# Designing a minibinder against a CBS domain protein

The target is a CBS domain-containing protein from Chloroflexota.

Target sequence: MKPLLVRDLMTVGVPTCPADTPLVDLVRTMLERNWEAVVVLDGKDGQAIGVVSQDEIVQAYIRPNARSLTAQDVMSDGVPSIPPDIPVTAAAGIMRDRGVRTLFLMHNAAGIIYPAAYISYWHILRHLAARDESELADLGIAADRQSPIETFKQKRDAARRRVQTRAKE

Starting binder sequence: HETKEEIKERVEKELIEIHKRLVKIYFNHNPLSDEELEEIIDRLDDLRIEFTNADGPDEDDEEVIQVFEQLDAVFNVLFEVIDMPQ

Here is the predicted structure of the unmutated complex.
Amino acid sequence: MKPLLVRDLMTVGVPTCPADTPLVDLVRTMLERNWEAVVVLDGKDGQAIGVVSQDEIVQAYIRPNARSLTAQDVMSDGVPSIPPDIPVTAAAGIMRDRGVRTLFLMHNAAGIIYPAAYISYWHILRHLAARDESELADLGIAADRQSPIETFKQKRDAARRRVQTRAKE
Amino acid sequence: HETKEEIKERVEKELIEIHKRLVKIYFNHNPLSDEELEEIIDRLDDLRIEFTNADGPDEDDEEVIQVFEQLDAVFNVLFEVIDMPQ
């Protein structure tokens, strides 16, 4: 039996925000979107410079000035990264050892380090609770994945439909 | 006359710039017009077409997969921008 790899379980796409984002606005978005963590981008180059997780928000909440802070003020420095080709059990060990709940896959796109995917405690729970591979079909594992070109076309067409729908409202 | 690697690098760089623009719009509450959104959607499709036509991409190639993952990340933010109150 092959070991399950990070690429087989991860979620493609990473929430991001600018460094100067007010914390309250970020938290509202995280609640609305059910985001566990957000990668903070440098406004100059779009480089990933840190992470705001639920842990950073709780630590900021204790402070009397929390409502005046920005993402950069509360973020942890750096983005805890992981290669896609390691076992999920190894990724879980890294989460424990580094004291983080989310690890990120970072791409180097033309010299710019860019967050592409993530794996978190939630993915570990989903894998542990799954009765079979069909319960994980929305994640990067086991079932035949849809062609990347077909996935792109579906998202393109969905985006066009959403634009047309909002124009009627 | 661009090589396959040069096309990939140029496409990736532009996708990063589009992503950064969309993130700023989303968090600054500066909604885009319908025309601006359609232009972004069309540009993303043009970039995908340009990349896939560079010597017939292999969808199992890790570098091809990486570009489509980047496109996916950009669409995730684009949907949030489309759904913003105007």

All structures and effects on binding here are a structure prediction model's estimates, presumably sensible but never measured.

## The binder's loops and second helix

The first candidate carries the swap E59D. E59 sits in a binder loop, where it hydrogen-bonds to target S147 and rests against P148 and I149. If this swap is made, binding is predicted to be comparable. The shorter D59 keeps the negative charge but only grazes S147, which suggests that glutamate's exact contacts are dispensable. The starting design remains the incumbent, the best design so far, and only swaps that improve on it are carried forward.

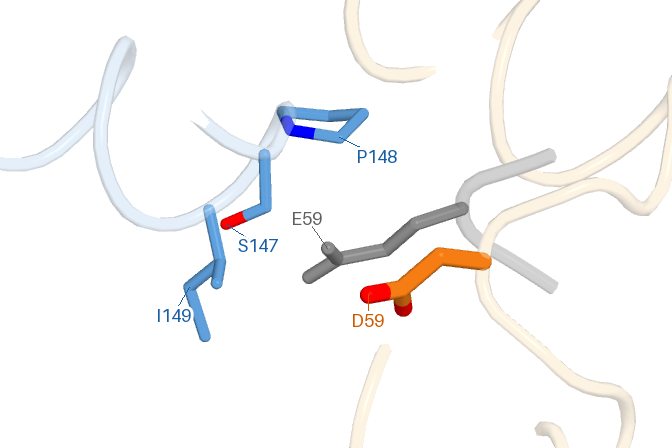
E59D beside target S147, P148 and I149, with the old side chain gray, the new one orange and target residues blue. Only one of the repeated predictions is pictured each time, with dashes for its possible hydrogen bonds; the description keeps to bonds found in a majority of the models.

S33T changes a loop residue just before helix 2 that only brushes target R166. According to the structural model, the swap leaves binding essentially unaffected. T33 touches R166 just as lightly, so its added methyl group probably finds little to do.

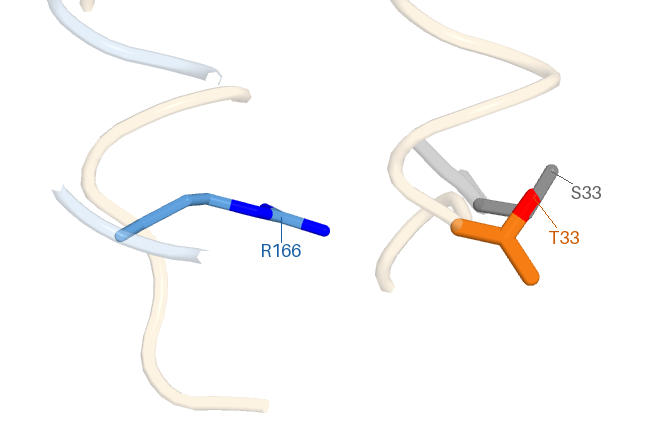
S33T beside target R166.

In helix 2, binder D45 lies against target F152 and R156 and forms a salt bridge with the arginine. The model says D45M weakens the interface. It cannot place this candidate reliably, so the new contacts are unknown. A plausible cause is that neutral methionine cannot replace the salt bridge.

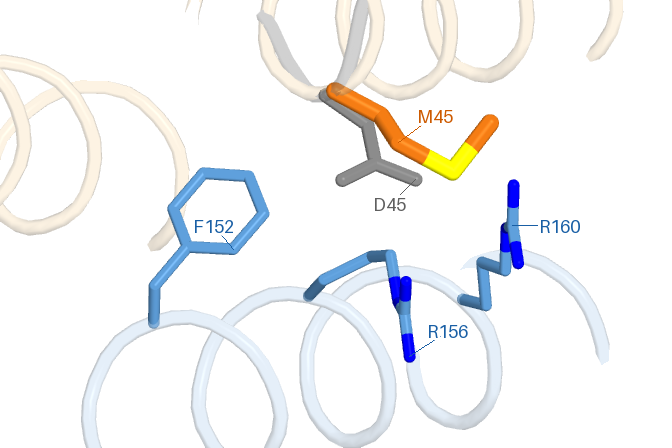
Binder swap D45M with target F152, R156 and R160.

## Around the rim of the interface

K20N alters a helix 1 lysine that leans on target D45 and G46. With this swap, predicted binding is better, and the candidate becomes the incumbent. N20 makes only glancing contact with target L41 and G46. A short, neutral side chain may be easier to accommodate beside this target loop, but the contacts offer no clear explanation.

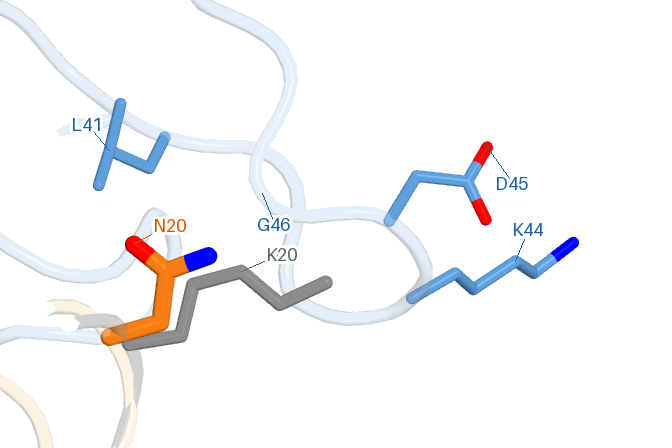
K20N with target L41, K44, D45 and G46.

L32A shortens a residue in the loop before helix 2 whose backbone hydrogen-bonds to target R166. According to the structural model, this greatly decreases binding. A32 keeps the backbone bond and binder Q86 gains contact with R166, but binder E69 and E80 lose their packing against target V12 and R33, respectively. Such distant changes suggest that leucine helps hold the binder's shape or seating.

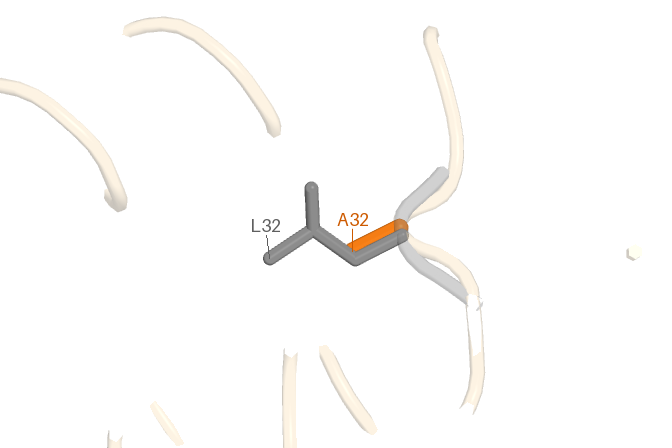
L32A, with the old binder laid onto the new pose.

In helix 3, binder I65 sits against target I141. The model says I65V leaves the interface about as strong as before. V65 hardly reaches I141, while binder K24 picks up a contact with target G43. The methyl group that is removed seems to contribute little, and the incumbent stands.

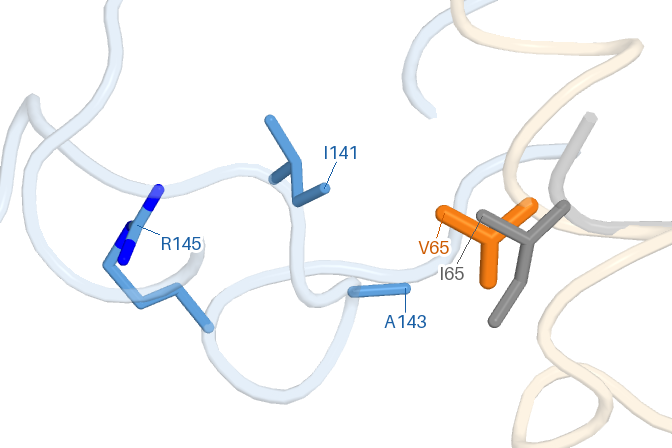
I65V with target I141, A143 and R145.

E9A replaces a helix 1 glutamate that only skims target A110. If the swap is made, binding is expected to be better, so A9 joins N20 in the incumbent. Alanine also just skims A110, leaving the gain unexplained by contacts. Its strong preference for helices, or the removal of a charge, may help.

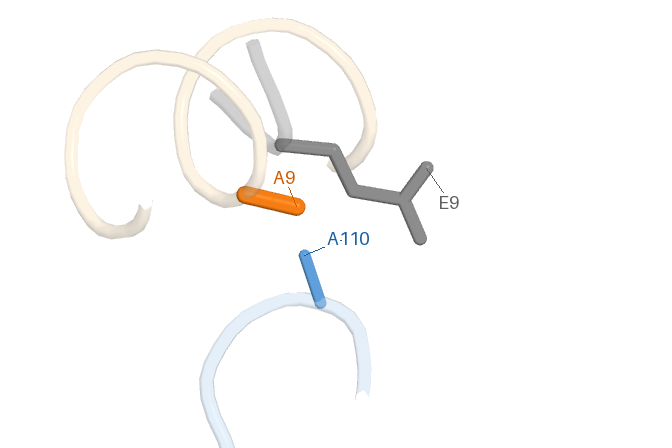
E9A beside target A110.

## The target helix around F152

F75Q changes a helix 3 residue whose ring lies across target F152, K155, R156 and A159. The structural model predicts a large decrease in binding. Q75 hydrogen-bonds to the backbone of F152 and still touches F152 and K155, but no longer covers R156 or A159. Binder L44 now meets F152, and binder R48 comes near the like-charged target K153. A hydrogen bond is apparently poor compensation for a broad nonpolar ring, which can pack against even the hydrocarbon stems of lysine and arginine.

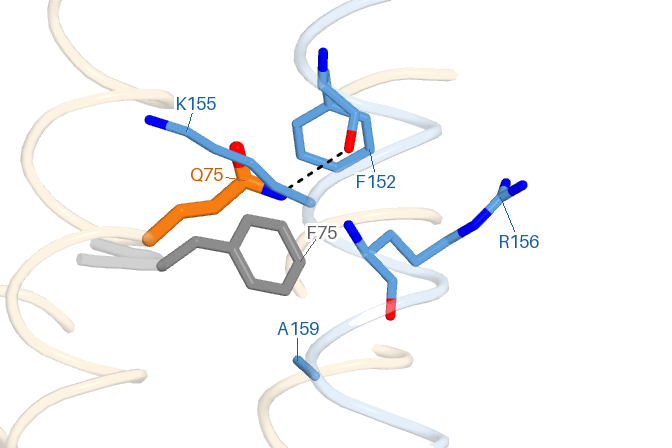
F75Q with target F152, K155, R156 and A159.

One helical turn away, binder L71 also touches target F152. The model says L71K severely weakens the interface. K71 still reaches F152, as binder L44 now does, but binder F68 loses F152 and E59 loses its packing against target P148. Binder R48 again approaches target K153. The likely trouble is an added positive charge facing a helix already rich in lysine and arginine.

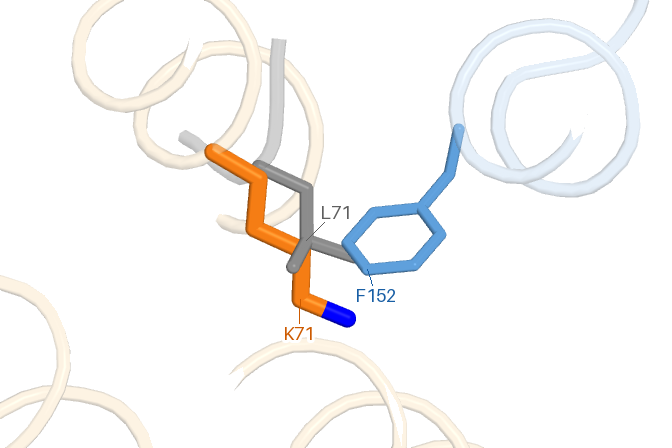
L71K beside target F152.

E59K reverses the charge of the loop glutamate, which in the incumbent hydrogen-bonds to target S147 and lies against S147 and P148. With this swap, binding is predicted to be poorer. K59 has no stable target contact, and binder K13 loses touch with target A110. Since aspartate is tolerated here with hardly any contact, charge probably matters more than fit.

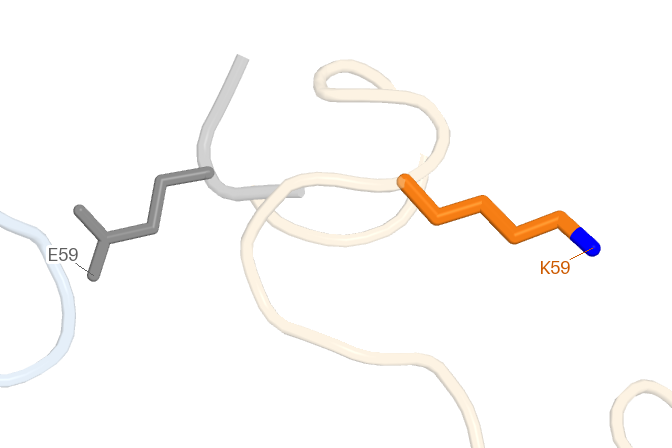
E59K, with the old binder superimposed on the new pose.

## The face of helix 1

Binder I16 nestles against target I112 and Y114. According to the structural model, I16L makes no appreciable difference to binding. L16 keeps both partners, while binder E69 gains a hydrogen bond to target H107 and binder K13 loses target A110. This patch seems to accept either branching pattern, and the incumbent keeps isoleucine.

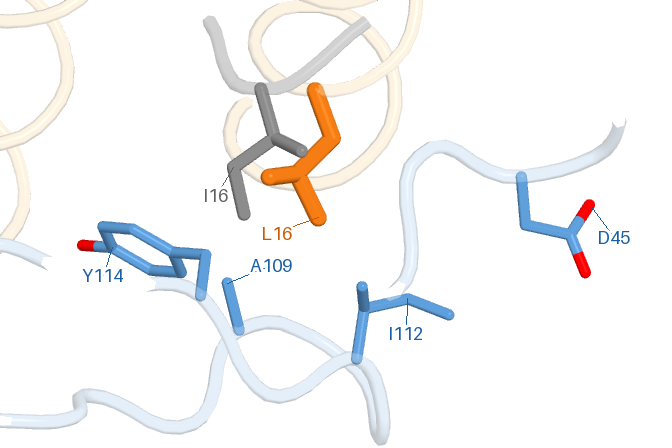
I16L with target D45, A109, I112 and Y114.

F27W enlarges a binder ring that sits among target C17, P18, T21, L26 and T29. The model says this swap greatly strengthens the interface, and the incumbent now carries W27 along with A9 and N20. Tryptophan keeps those neighbors, reaches target W35 and hydrogen-bonds to the backbone of target T16. The indole probably fills this largely nonpolar pocket more completely while offering an NH donor that phenylalanine lacks.

Other contacts shift as well. Binder N20, V23 and E69 gain contacts with target G46, L41 and H107, respectively, while binder K13, Y26 and E69 give up target A110, T29 and V12.

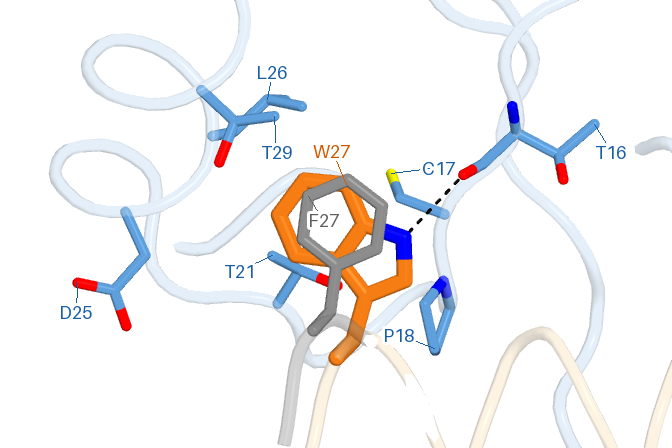
F27W among target T16, C17, P18, T21, D25, L26 and T29.

## Along the target's C-terminal helix

Binder F68, in helix 3, covers target P148, I149 and F152. If F68R is made, predicted binding is far poorer. R68 retains only P148. Although some contacts form elsewhere, binder E59 loses its hydrogen bond to target S147, E62 its salt bridge to target R7, and F75 its contact with target A159. A flexible, charged side chain appears ill suited to this nonpolar patch.

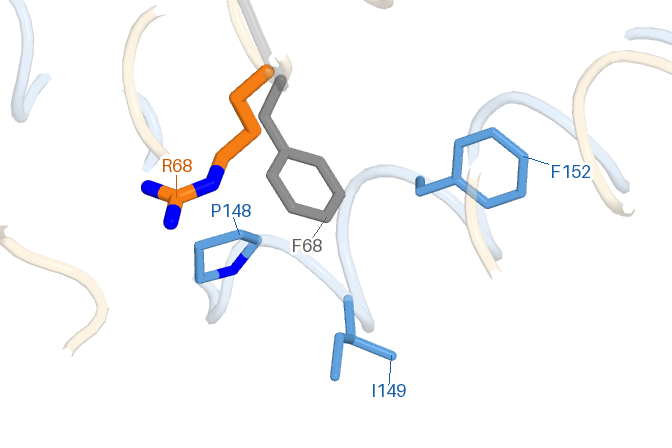
F68R with target P148, I149 and F152.

In helix 2, binder I41 fits against target A159 and R160. According to the structural model, I41Y decreases binding. Y41 keeps both and adds target V163, but the salt bridges from binder D42 to target R160 and from binder E62 to target R7 disappear. The bulky ring may disturb the close approach of the helices, costing more than its extra contact returns.

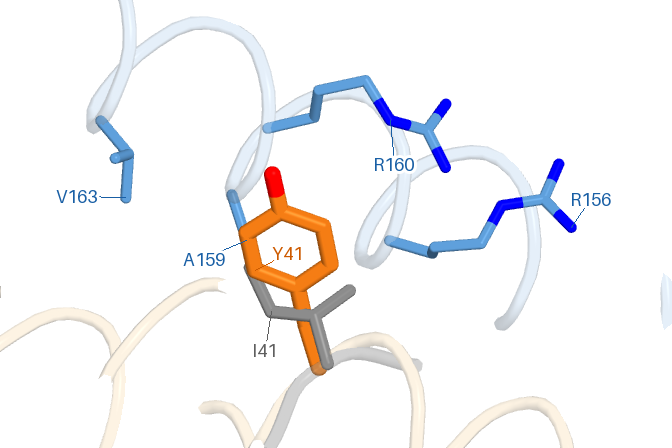
I41Y with target R156, A159, R160 and V163.

## Helix 3 and the binder's tail

E69N changes a helix 3 glutamate that forms a salt bridge with target R7, hydrogen-bonds to H107 and touches I141. The model says the strength of the interface stays about the same. N69 instead touches target V12 and hydrogen-bonds to the backbone of I141, while binder I16, N20 and V23 shed contacts with target A109, G46 and L41. One polar arrangement seems able to stand in for another, and the incumbent keeps E69.

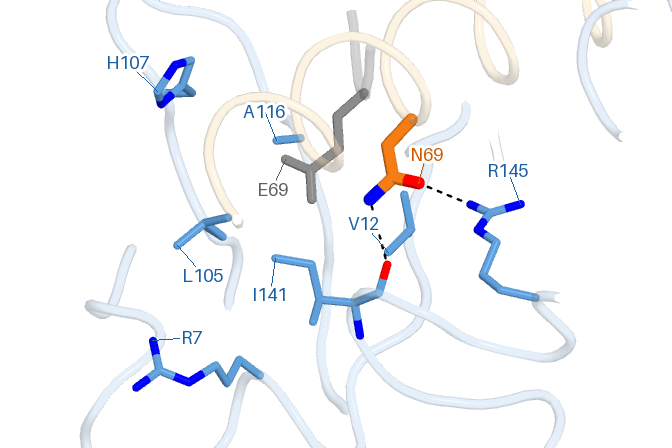
E69N with nearby target residues including R7, V12, H107 and I141.

At the binder's C terminus, Q86 rests on target R166. If Q86R is made, binding is expected to be comparable. R86 keeps that contact and hydrogen-bonds to the backbone of R166, but also brings positive charges together. These effects may cancel, and the swap is not retained.

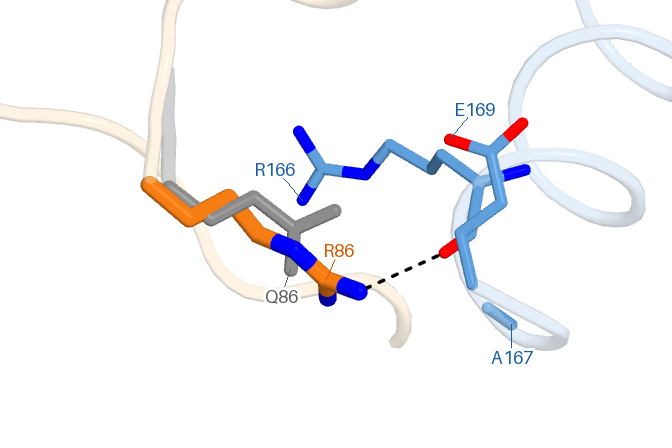
Q86R with target R166, A167 and E169.

L71E places an acid where the binder's helix 3 leucine touches target F152. According to the structural model, binding is largely unaffected, so the incumbent stays. E71 still lies against F152. Binder D45 and E59 lose packing against target F152 and S147, but binder R48 is no longer close to the like-charged target R156. Comparison with L71K suggests that leucine itself is optional and that the sign of a charge is what counts beside this basic helix.

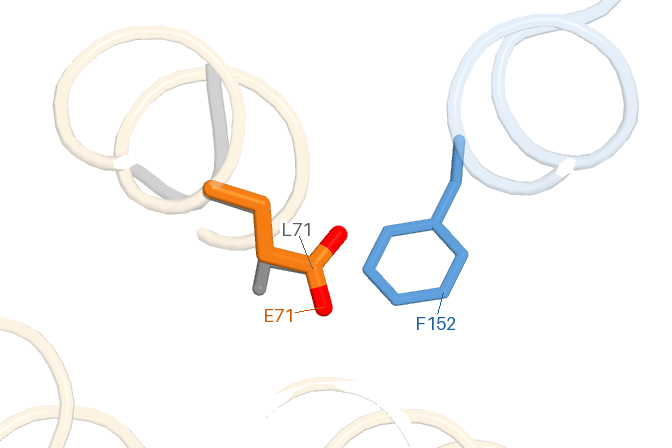
L71E beside target F152.

Q86K replaces the binder's terminal glutamine, which leans on target R166. The model says the interface holds up about equally well, and the incumbent is unchanged. K86 makes no lasting contact with the target, so this position probably contributes little.

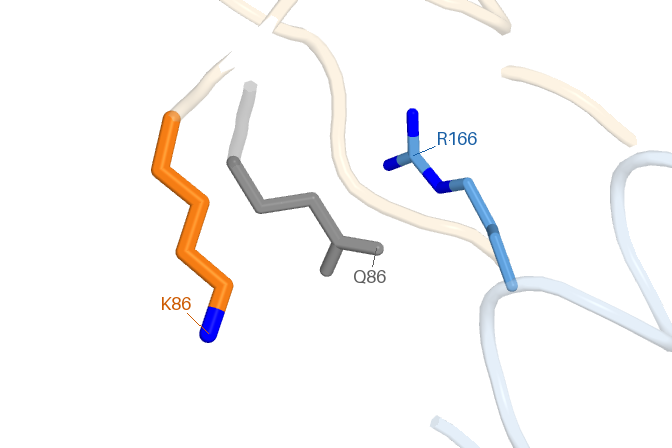
Q86K beside target R166.

## What the target wants from a binder

The best design overall carries E9A, K20N and F27W. It is predicted to bind far better than the starting design, and its interface is modelled with confidence.

Final binder sequence: HETKEEIKARVEKELIEIHNRLVKIYWNHNPLSDEELEEIIDRLDDLRIEFTNADGPDEDDEEVIQVFEQLDAVFNVLFEVIDMPQ

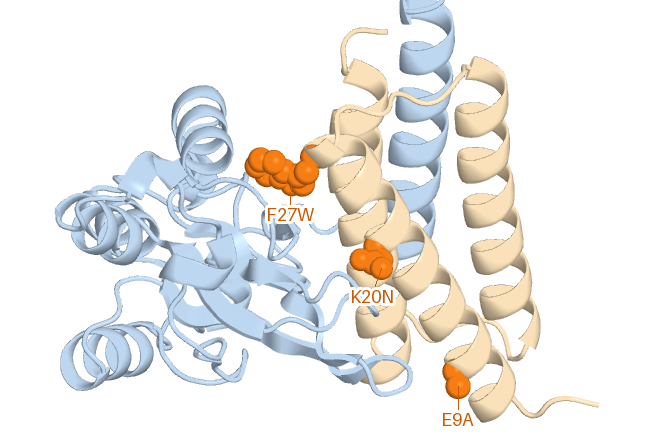
The whole final complex, with the target pale blue, the binder pale orange and the side chains changed by E9A, K20N and F27W as orange spheres.

The predictions favor aromatic anchors on two target surfaces. In the pocket lined by target C17, P18, L26 and W35, binder position 27 does better with tryptophan, which combines bulk with a hydrogen bond. Along the target helix from P148 to A159, binder F68 and F75 supply broad nonpolar cover, and the polar replacements tried at these positions carry large predicted costs.

Around that basic helix, the model favors keeping binder D45 for its salt bridge, an acid at position 59, and isoleucine over the larger tyrosine at 41. Position 71 accepts leucine or glutamate. Positive charge is best avoided at binder positions 59, 68 and 71.

At the rim, the predictions prefer the smaller, neutral A9 and N20, for uncertain reasons. They also favor keeping binder L32, even though it meets the target through its backbone. Binder positions 16, 33, 65, 69 and 86 tolerate the swaps tried, with no clear predicted gain.